# Nanobody mutations against a Methanococcus maripaludis protein adenylyltransferase

A phenylalanine on a lysine-rich helix marked this site on the protein adenylyltransferase of Methanococcus maripaludis. Aliphatic side chains lay beside it, and neighboring strands carried aspartates. All structures and binding effects described here were computed rather than measured, and may be mistaken.

Target sequence: MIIMLSKTSILNDKRIQELCERENIVYLGLFGSYSRGEETKDSDIDFLVKFSGNKSLFKIIKISKELSKIFGKKVDLVTENSLSKYIKKDVLKDIEVIYNVE

Starting nanobody: EVQLVESGGGVVQPGGSLRLSCAASGFNIFFPDMYWYRQAAGIERELIASIRGKGYALYVDSVKGRFTISRDNSENTMYLQMNSLRAEDTGLYYCARFKGTFQDDVWIQNPDDLYWGQGTLVTVSS

Predicted starting complex, target first:
């Protein structure tokens, strides 16, 4: 039996807290289908991320790949600046905060 | 067979604009993560932009606000719109795609793990 990945298991995974501390993440929020409870087996996991300083594009992609290995699903890491202001409102409505030390 | 062909490079004055194209064949450009790299003379290729998932774009700080990455399903083509060009933007621009998936032991820092185009030259000079 394959255990379905859920919002609750994502929100409570201690490996995420360790990764956030290591990578200087100050905010990590779940949005998209997983936050709304609308995910399918093919759904990507969408996280909004903020860093305390500059983070290279390579490092953001590396963190995304590490999270994908943790959850066994493709993770899209999205920065606030990569969203249009029209999509940003919808993203923020869905947000379930995982990590916030801002 | 996976092929990527860049075009749209040329000579432009500082402050000018160019639109680069990356025509894909052998796959649907809309599904994989796609990347733009550039290479100035005498240095290694630099990742400058990515487009992933439902069109989420990420950029390095040096191009953020000036460059826009996009994809067009009807043309099977990825674009890089480059505005407010500077002399330091001069270089050979490549589009790239991973050879595998997130489950594979491949990495964007390893050039052998990517499919590459041949590149298109952008020269920014007065």
């Amino acid at each position: 039996m394959i255990i379905m990945l859920s919002k609750t298991s994502i929100l409570n995974d201690k490996r995420i807290q360790e990764l956030c501390e290591r990578e200087n993440i100050v905010y990590l929020g779940l949005f998209g289908s997983y936050s709304r409870g609308e995910e399918t087996k093919d759904s990507d996991i969408d996280f909004l991320v903020k860093f305390s300083g500059n983070k290279s594009l390579f490092k953001i992609i590396k963190i995304s790949k590490e999270l994908s290995k943790i959850f066994g699903k493709k993770v899209d890491l999205v920065t606030e600046n990569s969203l249009s202001k029209y999509i940003k409102k919808d993203v923020l409505k869905d947000i379930e905060v995982i990590y916030n030390v801002e | 067979e996976v092929q990527l062909v860049e075009s749209g490079g040329g000579v432009v004055q500082p402050g000018g604009s160019l639109r680069l194209s990356c025509a894909a064949s052998g796959f649907n450009i809309f599904f994989p993560d796609m990347y733009w790299y550039r290479q100035a003379a005498g240095i290694e290729r630099e990742l400058i932009a990515s487009i992933r998932g439902k069109g989420y774009a990420l950029y390095v700080d040096s191009v953020k606000g000036r460059f826009t990455i996009s994809r067009d399903n009807s043309e099977n083509t990825m674009y890089l719109q480059m505005n407010s060009l500077r002399a330091e933007d001069t270089g050979l621009y490549y589009c790239a795609r991973f050879k595998g998936t997130f489950q594979d032991d491949v990495w964007i820092q390893n050039p052998d793990d990517l499919y590459w185009g041949q590149g298109t030259l952008v020269t920014v000079s007065s």

Residues are numbered sequentially along each chain, not by an antibody scheme. In the starting model, the binder's Tyr35, Leu47 and Ile108 covered a hydrophobic patch formed by target Leu57, Phe58 and Ile61. CDR3 followed the helix, while CDR2 faced the strands. Each trial was made from, and compared with, the best design up to that point, called the parent sequence.

## Trial 1: D104E

D104E left predicted binding essentially unchanged, and the parent sequence stayed. This CDR3 residue hydrogen-bonded to target Lys65 through its backbone, an interaction that survived the longer acidic side chain.

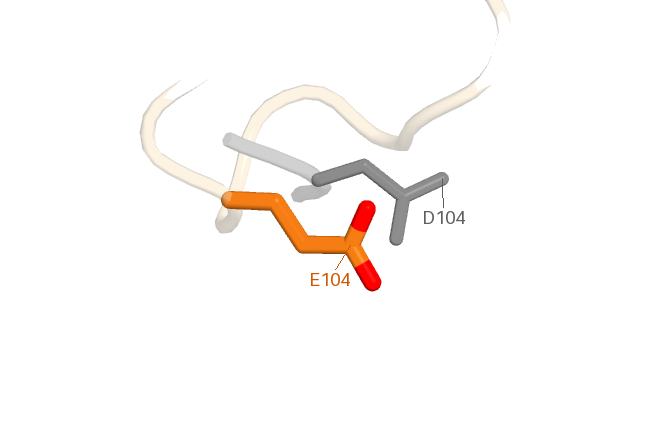
D104E, with the old side chain gray and the new one orange; target residues, blue in other close-ups, were too distant to draw. Each close-up shows one of several predicted models, with close polar atoms joined by dashes; the discussion ignores those that don't recur across predictions.

## Trial 2: Y56S

Predicted affinity fell sharply with Y56S. In CDR2, Tyr56 had rested against target Asp76, Val78 and Leu83, and the variant could not be placed reliably. Serine was probably too small to cover that surface.

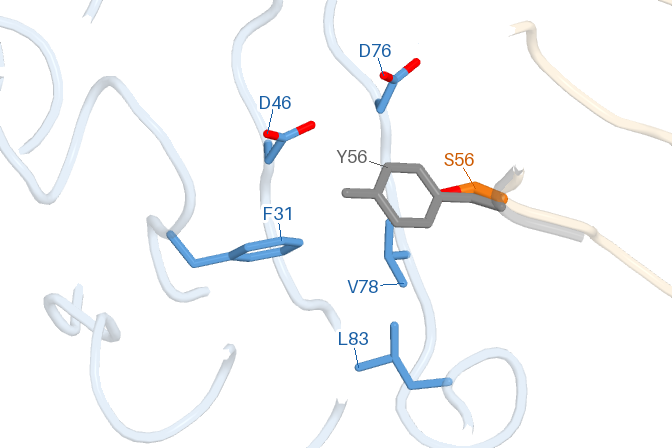
Y56S laid onto the parent's pose, with target Phe31, Asp76, Val78 and Leu83.

## Trial 3: D33K and Y56K

Together, D33K and Y56K made the nanobody far less likely to bind, by the model. Asp33 in CDR1 had formed a salt bridge with target Lys74, so lysine there may have been repelled, while Y56K removed the ring covering target Val78. No dependable pose emerged, and neither mutation could be blamed alone.

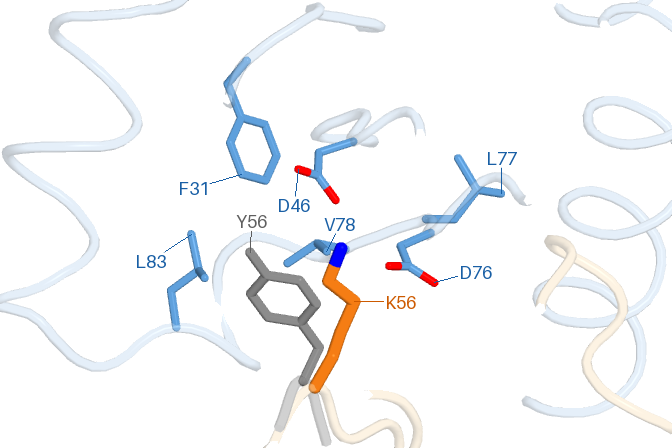
Y56K superimposed on the parent's pose, near target Asp76, Val78 and Leu83.

## Trial 4: L58D

L58D was computed to be unfavorable. The binder's Leu58, in CDR2, had lain against target Leu57. The variant's placement was uncertain, but burying a carboxylate beside that leucine would plausibly cost hydration with little in return.

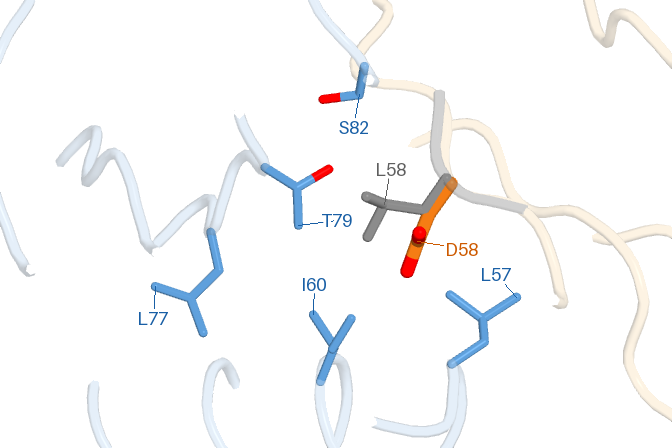
L58D on the parent's pose, with target Leu57, Ile60 and Thr79.

## Trial 5: G53A and D104S

Predicted binding was greatly reduced by G53A with D104S. Gly53 in CDR2 had grazed target Asp44, Lys74 and Asp76, and binder Asp104 had made its backbone bond to target Lys65. An added methyl might have crowded CDR2, or the lost charge might have mattered beside the lysines. The model gave no trustworthy complex, and the two effects were not separated.

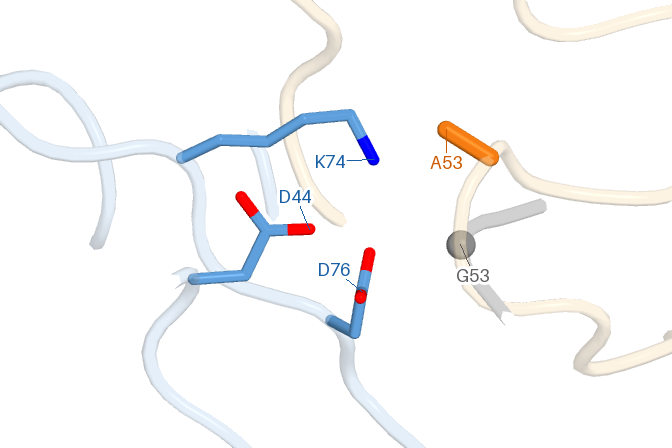
G53A overlaid on the parent's pose, beside target Asp44, Lys74 and Asp76.

## Trial 6: K54L

With K54L, predicted affinity dropped steeply. Lys54 in CDR2 had only brushed target Asp46, and the variant found no convincing pose. So slight a contact did not explain the loss, though longer-range attraction to the target's aspartates may have contributed.

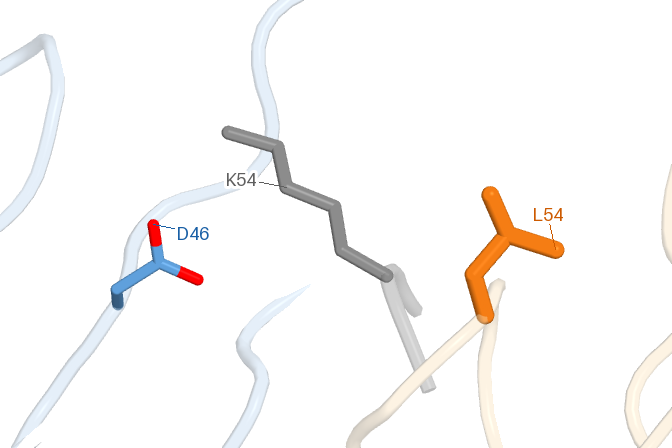
K54L placed on the parent's pose, with target Asp46.

## Trial 7: G53L and F102Y

The pair G53L and F102Y was computed to be strongly unfavorable. Leucine added bulk where binder Gly53 had approached target Asp76. Tyrosine added a hydroxyl to a CDR3 ring that had nestled against target Ser68, Gly72, Lys73 and Lys74. Either could have spoiled the fit, and no reliable pose was available to inspect.

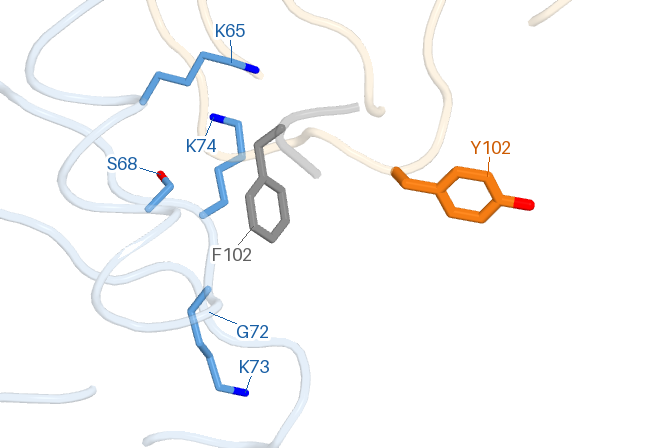
F102Y on the parent's pose, among target Ser68, Gly72, Lys73 and Lys74.

## Trial 8: I108P

I108P improved predicted binding and entered the parent sequence. Proline touched target Phe58 and Ile61 just as isoleucine had, while binder Tyr56 and Phe102 lost some packing. The contacts therefore did not account for the gain. Proline may have stiffened CDR3 while keeping a nonpolar surface.

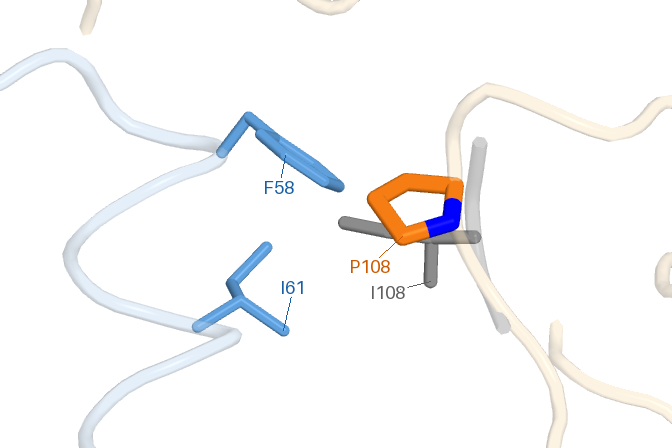
I108P beside target Phe58 and Ile61.

## Trial 9: P108I and Q109D

Predicted affinity rose greatly with P108I and Q109D, and both were carried forward. The restored isoleucine met target Phe58, Ile61 and Lys62. Asp109 kept glutamine's contact with target Phe58 and added a salt bridge to Lys62. This variant differed from the start only by Q109D, so its advantage over the start belonged to that mutation, probably through the new charge pair.

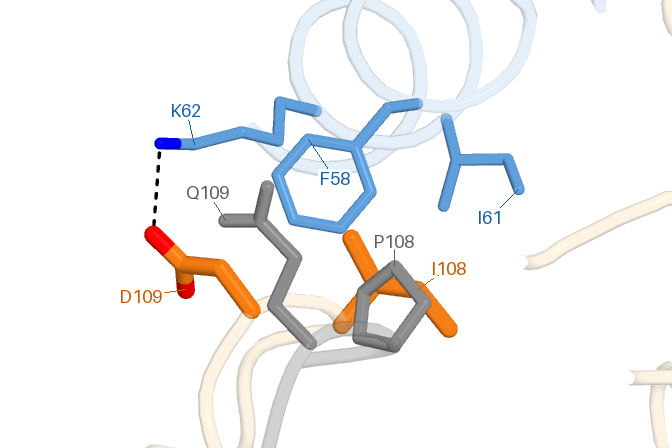
P108I and Q109D with target Phe58, Ile61 and Lys62.

## Trial 10: R52S

R52S made the nanobody more likely to bind, by the model, and joined the parent sequence. Arg52 in CDR2 had hydrogen-bonded to the backbone of target Leu77, whereas serine only skimmed Asp76. However, binder Phe31 gained contact with target Lys74, and binder Tyr56 with target Asp76. The smaller residue may have let its neighbors settle closer.

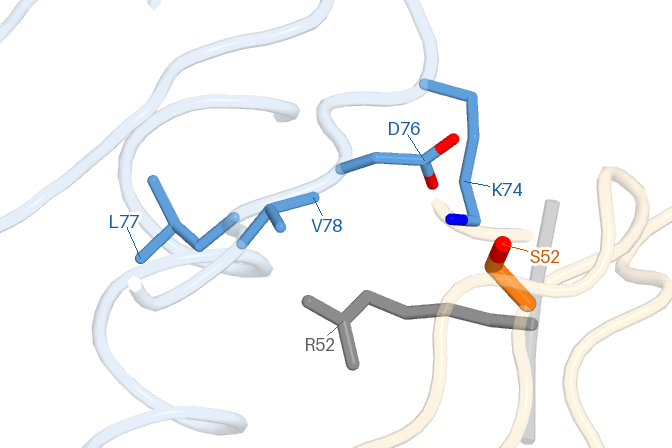
R52S with target Lys74, Asp76, Leu77 and Val78.

## Trial 11: F102W

Predicted binding was reduced by F102W. Tryptophan made no consistent contact where phenylalanine had lain against target Ser68 and the Gly72 to Lys74 loop. The nanobody shifted, bringing its Asp33 and Phe98 to target Lys65 but breaking the backbone bonds from its Asp104 and Val106. The larger ring apparently did not fit.

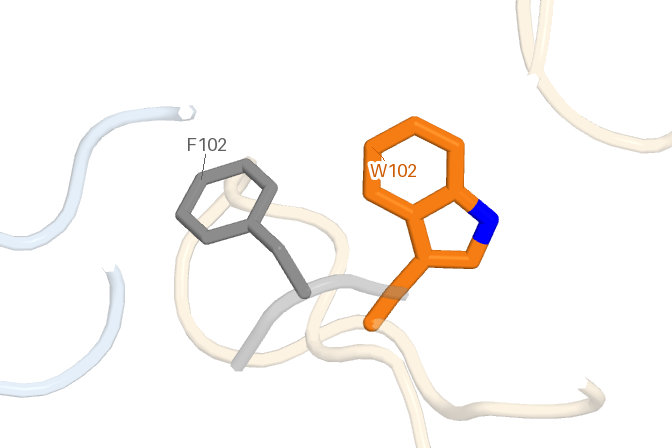
F102W with the old binder laid onto the new pose and no target residue near enough to draw.

## Trial 12: F102D and V106D

Combining F102D with V106D lowered predicted affinity severely. Both aspartates made only glancing contact with target Lys65, replacing the ring's packing and the backbone bond of binder Val106. Their separate costs were unknown, but nearby lysines were evidently not enough to make these acids useful.

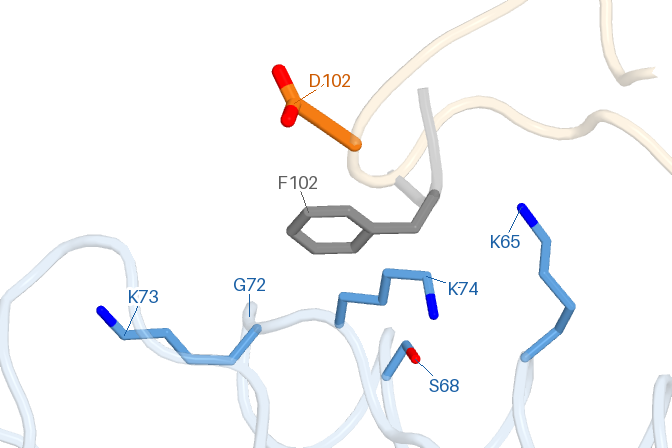
F102D with target Lys65, Ser68, Gly72 and Lys74.

## Trial 13: D104Y

By the model, D104Y left the nanobody much less likely to bind. Tyrosine traded the backbone bond to target Lys65 for packing against Ser68 and Gly72. Meanwhile, binder Phe102 lost target Ser68, and binder Val106 lost its own backbone bond. The new ring seemed to compete with Phe102 for the same surface.

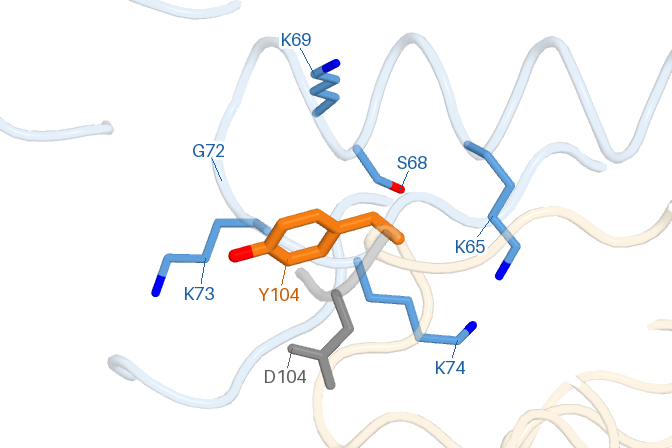
D104Y with the old binder laid onto the new pose, near target Lys65, Ser68 and Gly72.

## Trial 14: S52Y

S52Y was computed to be highly unfavorable. Where serine had scarcely reached target Asp76, tyrosine contacted Val78 and Ser82 and hydrogen-bonded to the latter's backbone, but in a different binding pose. As with arginine, the result suggested that bulk suited this position poorly.

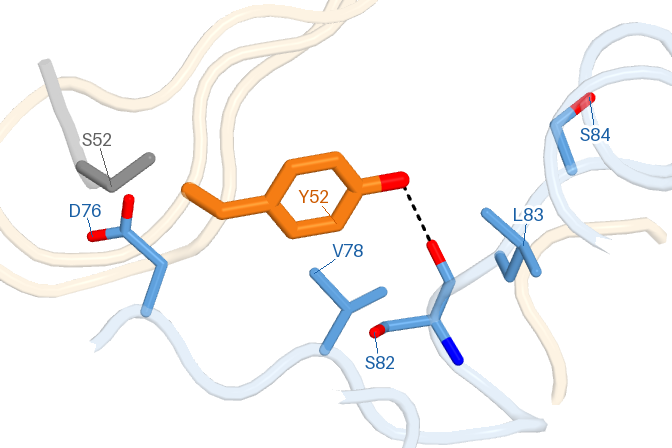
S52Y with target Asp76, Val78 and Ser82.

## Trial 15: Y56L

Predicted affinity held about level with Y56L, which was not adopted. Leucine lost tyrosine's contact with target Phe31 but kept Asp76 and Val78. Set against the serine variant, this implied a need for nonpolar bulk more than for an aromatic ring.

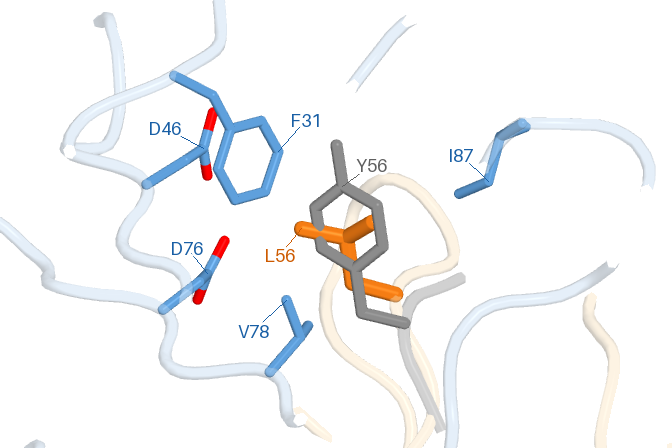
Y56L with target Phe31, Asp76 and Val78.

## Trial 16: I108T

A large fall in predicted affinity followed I108T. Isoleucine had covered target Phe58 and Ile61, while threonine hardly reached Phe58, and CDR3 lost its backbone bonds to target Lys65. Since proline had also served here, nonpolar contact probably mattered more than side-chain length.

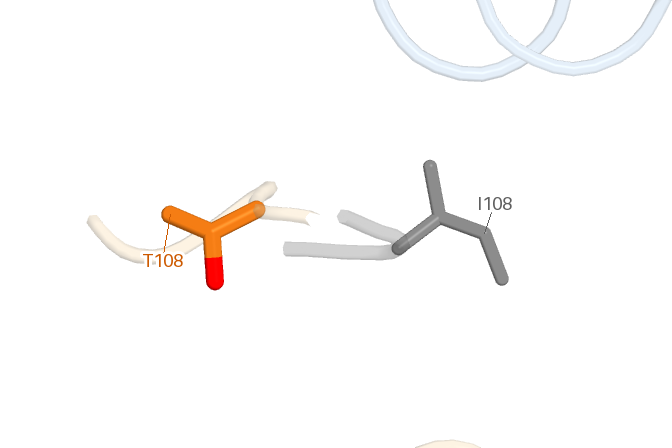
I108T with the old binder laid onto the new pose and no target residue within drawing range.

## Trial 17: D109R

D109R greatly reduced predicted binding. Binder Asp109 had leaned on target Phe58 and paired with Lys62, and the arginine variant had no well-defined placement. Reversing the charge likely turned attraction into repulsion, consistent with neutral glutamine being tolerated and aspartate preferred.

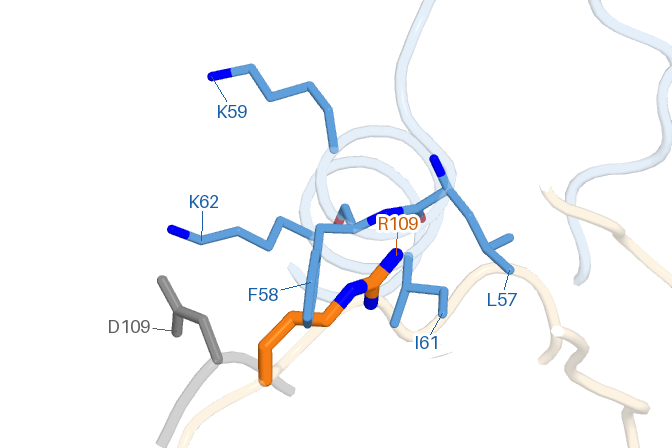
D109R on the parent's pose, with target Phe58, Lys59 and Lys62.

## The design with R52S and Q109D

The best design overall came from trial 10. It differed from the start by R52S and Q109D, had far higher predicted affinity, and its interface was modelled with confidence.

Final nanobody: EVQLVESGGGVVQPGGSLRLSCAASGFNIFFPDMYWYRQAAGIERELIASISGKGYALYVDSVKGRFTISRDNSENTMYLQMNSLRAEDTGLYYCARFKGTFQDDVWIDNPDDLYWGQGTLVTVSS

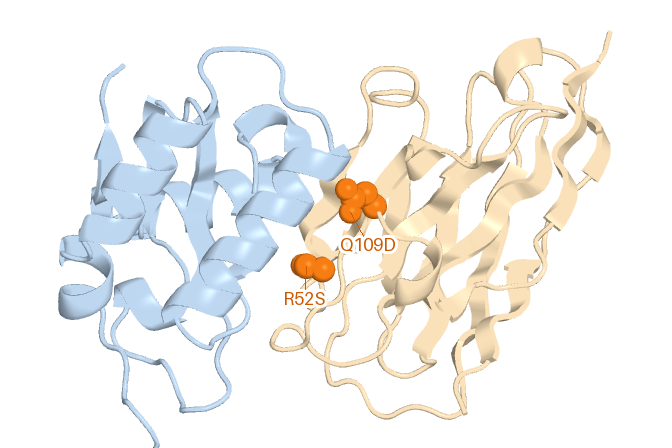
The final complex, with the target pale blue, the binder pale orange, and the R52S and Q109D side chains as orange spheres.

## What the predictions favored

Along the helix, the predictions favored nonpolar cover for target Leu57, Phe58 and Ile61, supplied by binder Tyr35, Leu47, Leu58, Val60 and isoleucine or proline at 108. Binder acids ringed that patch, with Asp109, Asp105 and Asp33 pairing with target Lys62, Lys69 and Lys74, respectively. CDR3 fared best with phenylalanine at 102, aspartate or glutamate at 104, and its backbone bonds to target Lys65 intact.

In CDR2, the model preferred a small residue at 52, lysine at 54 facing target Asp46, and a sizeable hydrophobic side chain at 56. Keeping binder Gly53 appeared prudent, although it was only changed alongside other mutations.

The predictions argued against a bulky residue at binder position 52, a much smaller one at 56, an acid at 58, a larger ring at 102, an aromatic at 104, a polar residue at 108 and a positive charge at 109.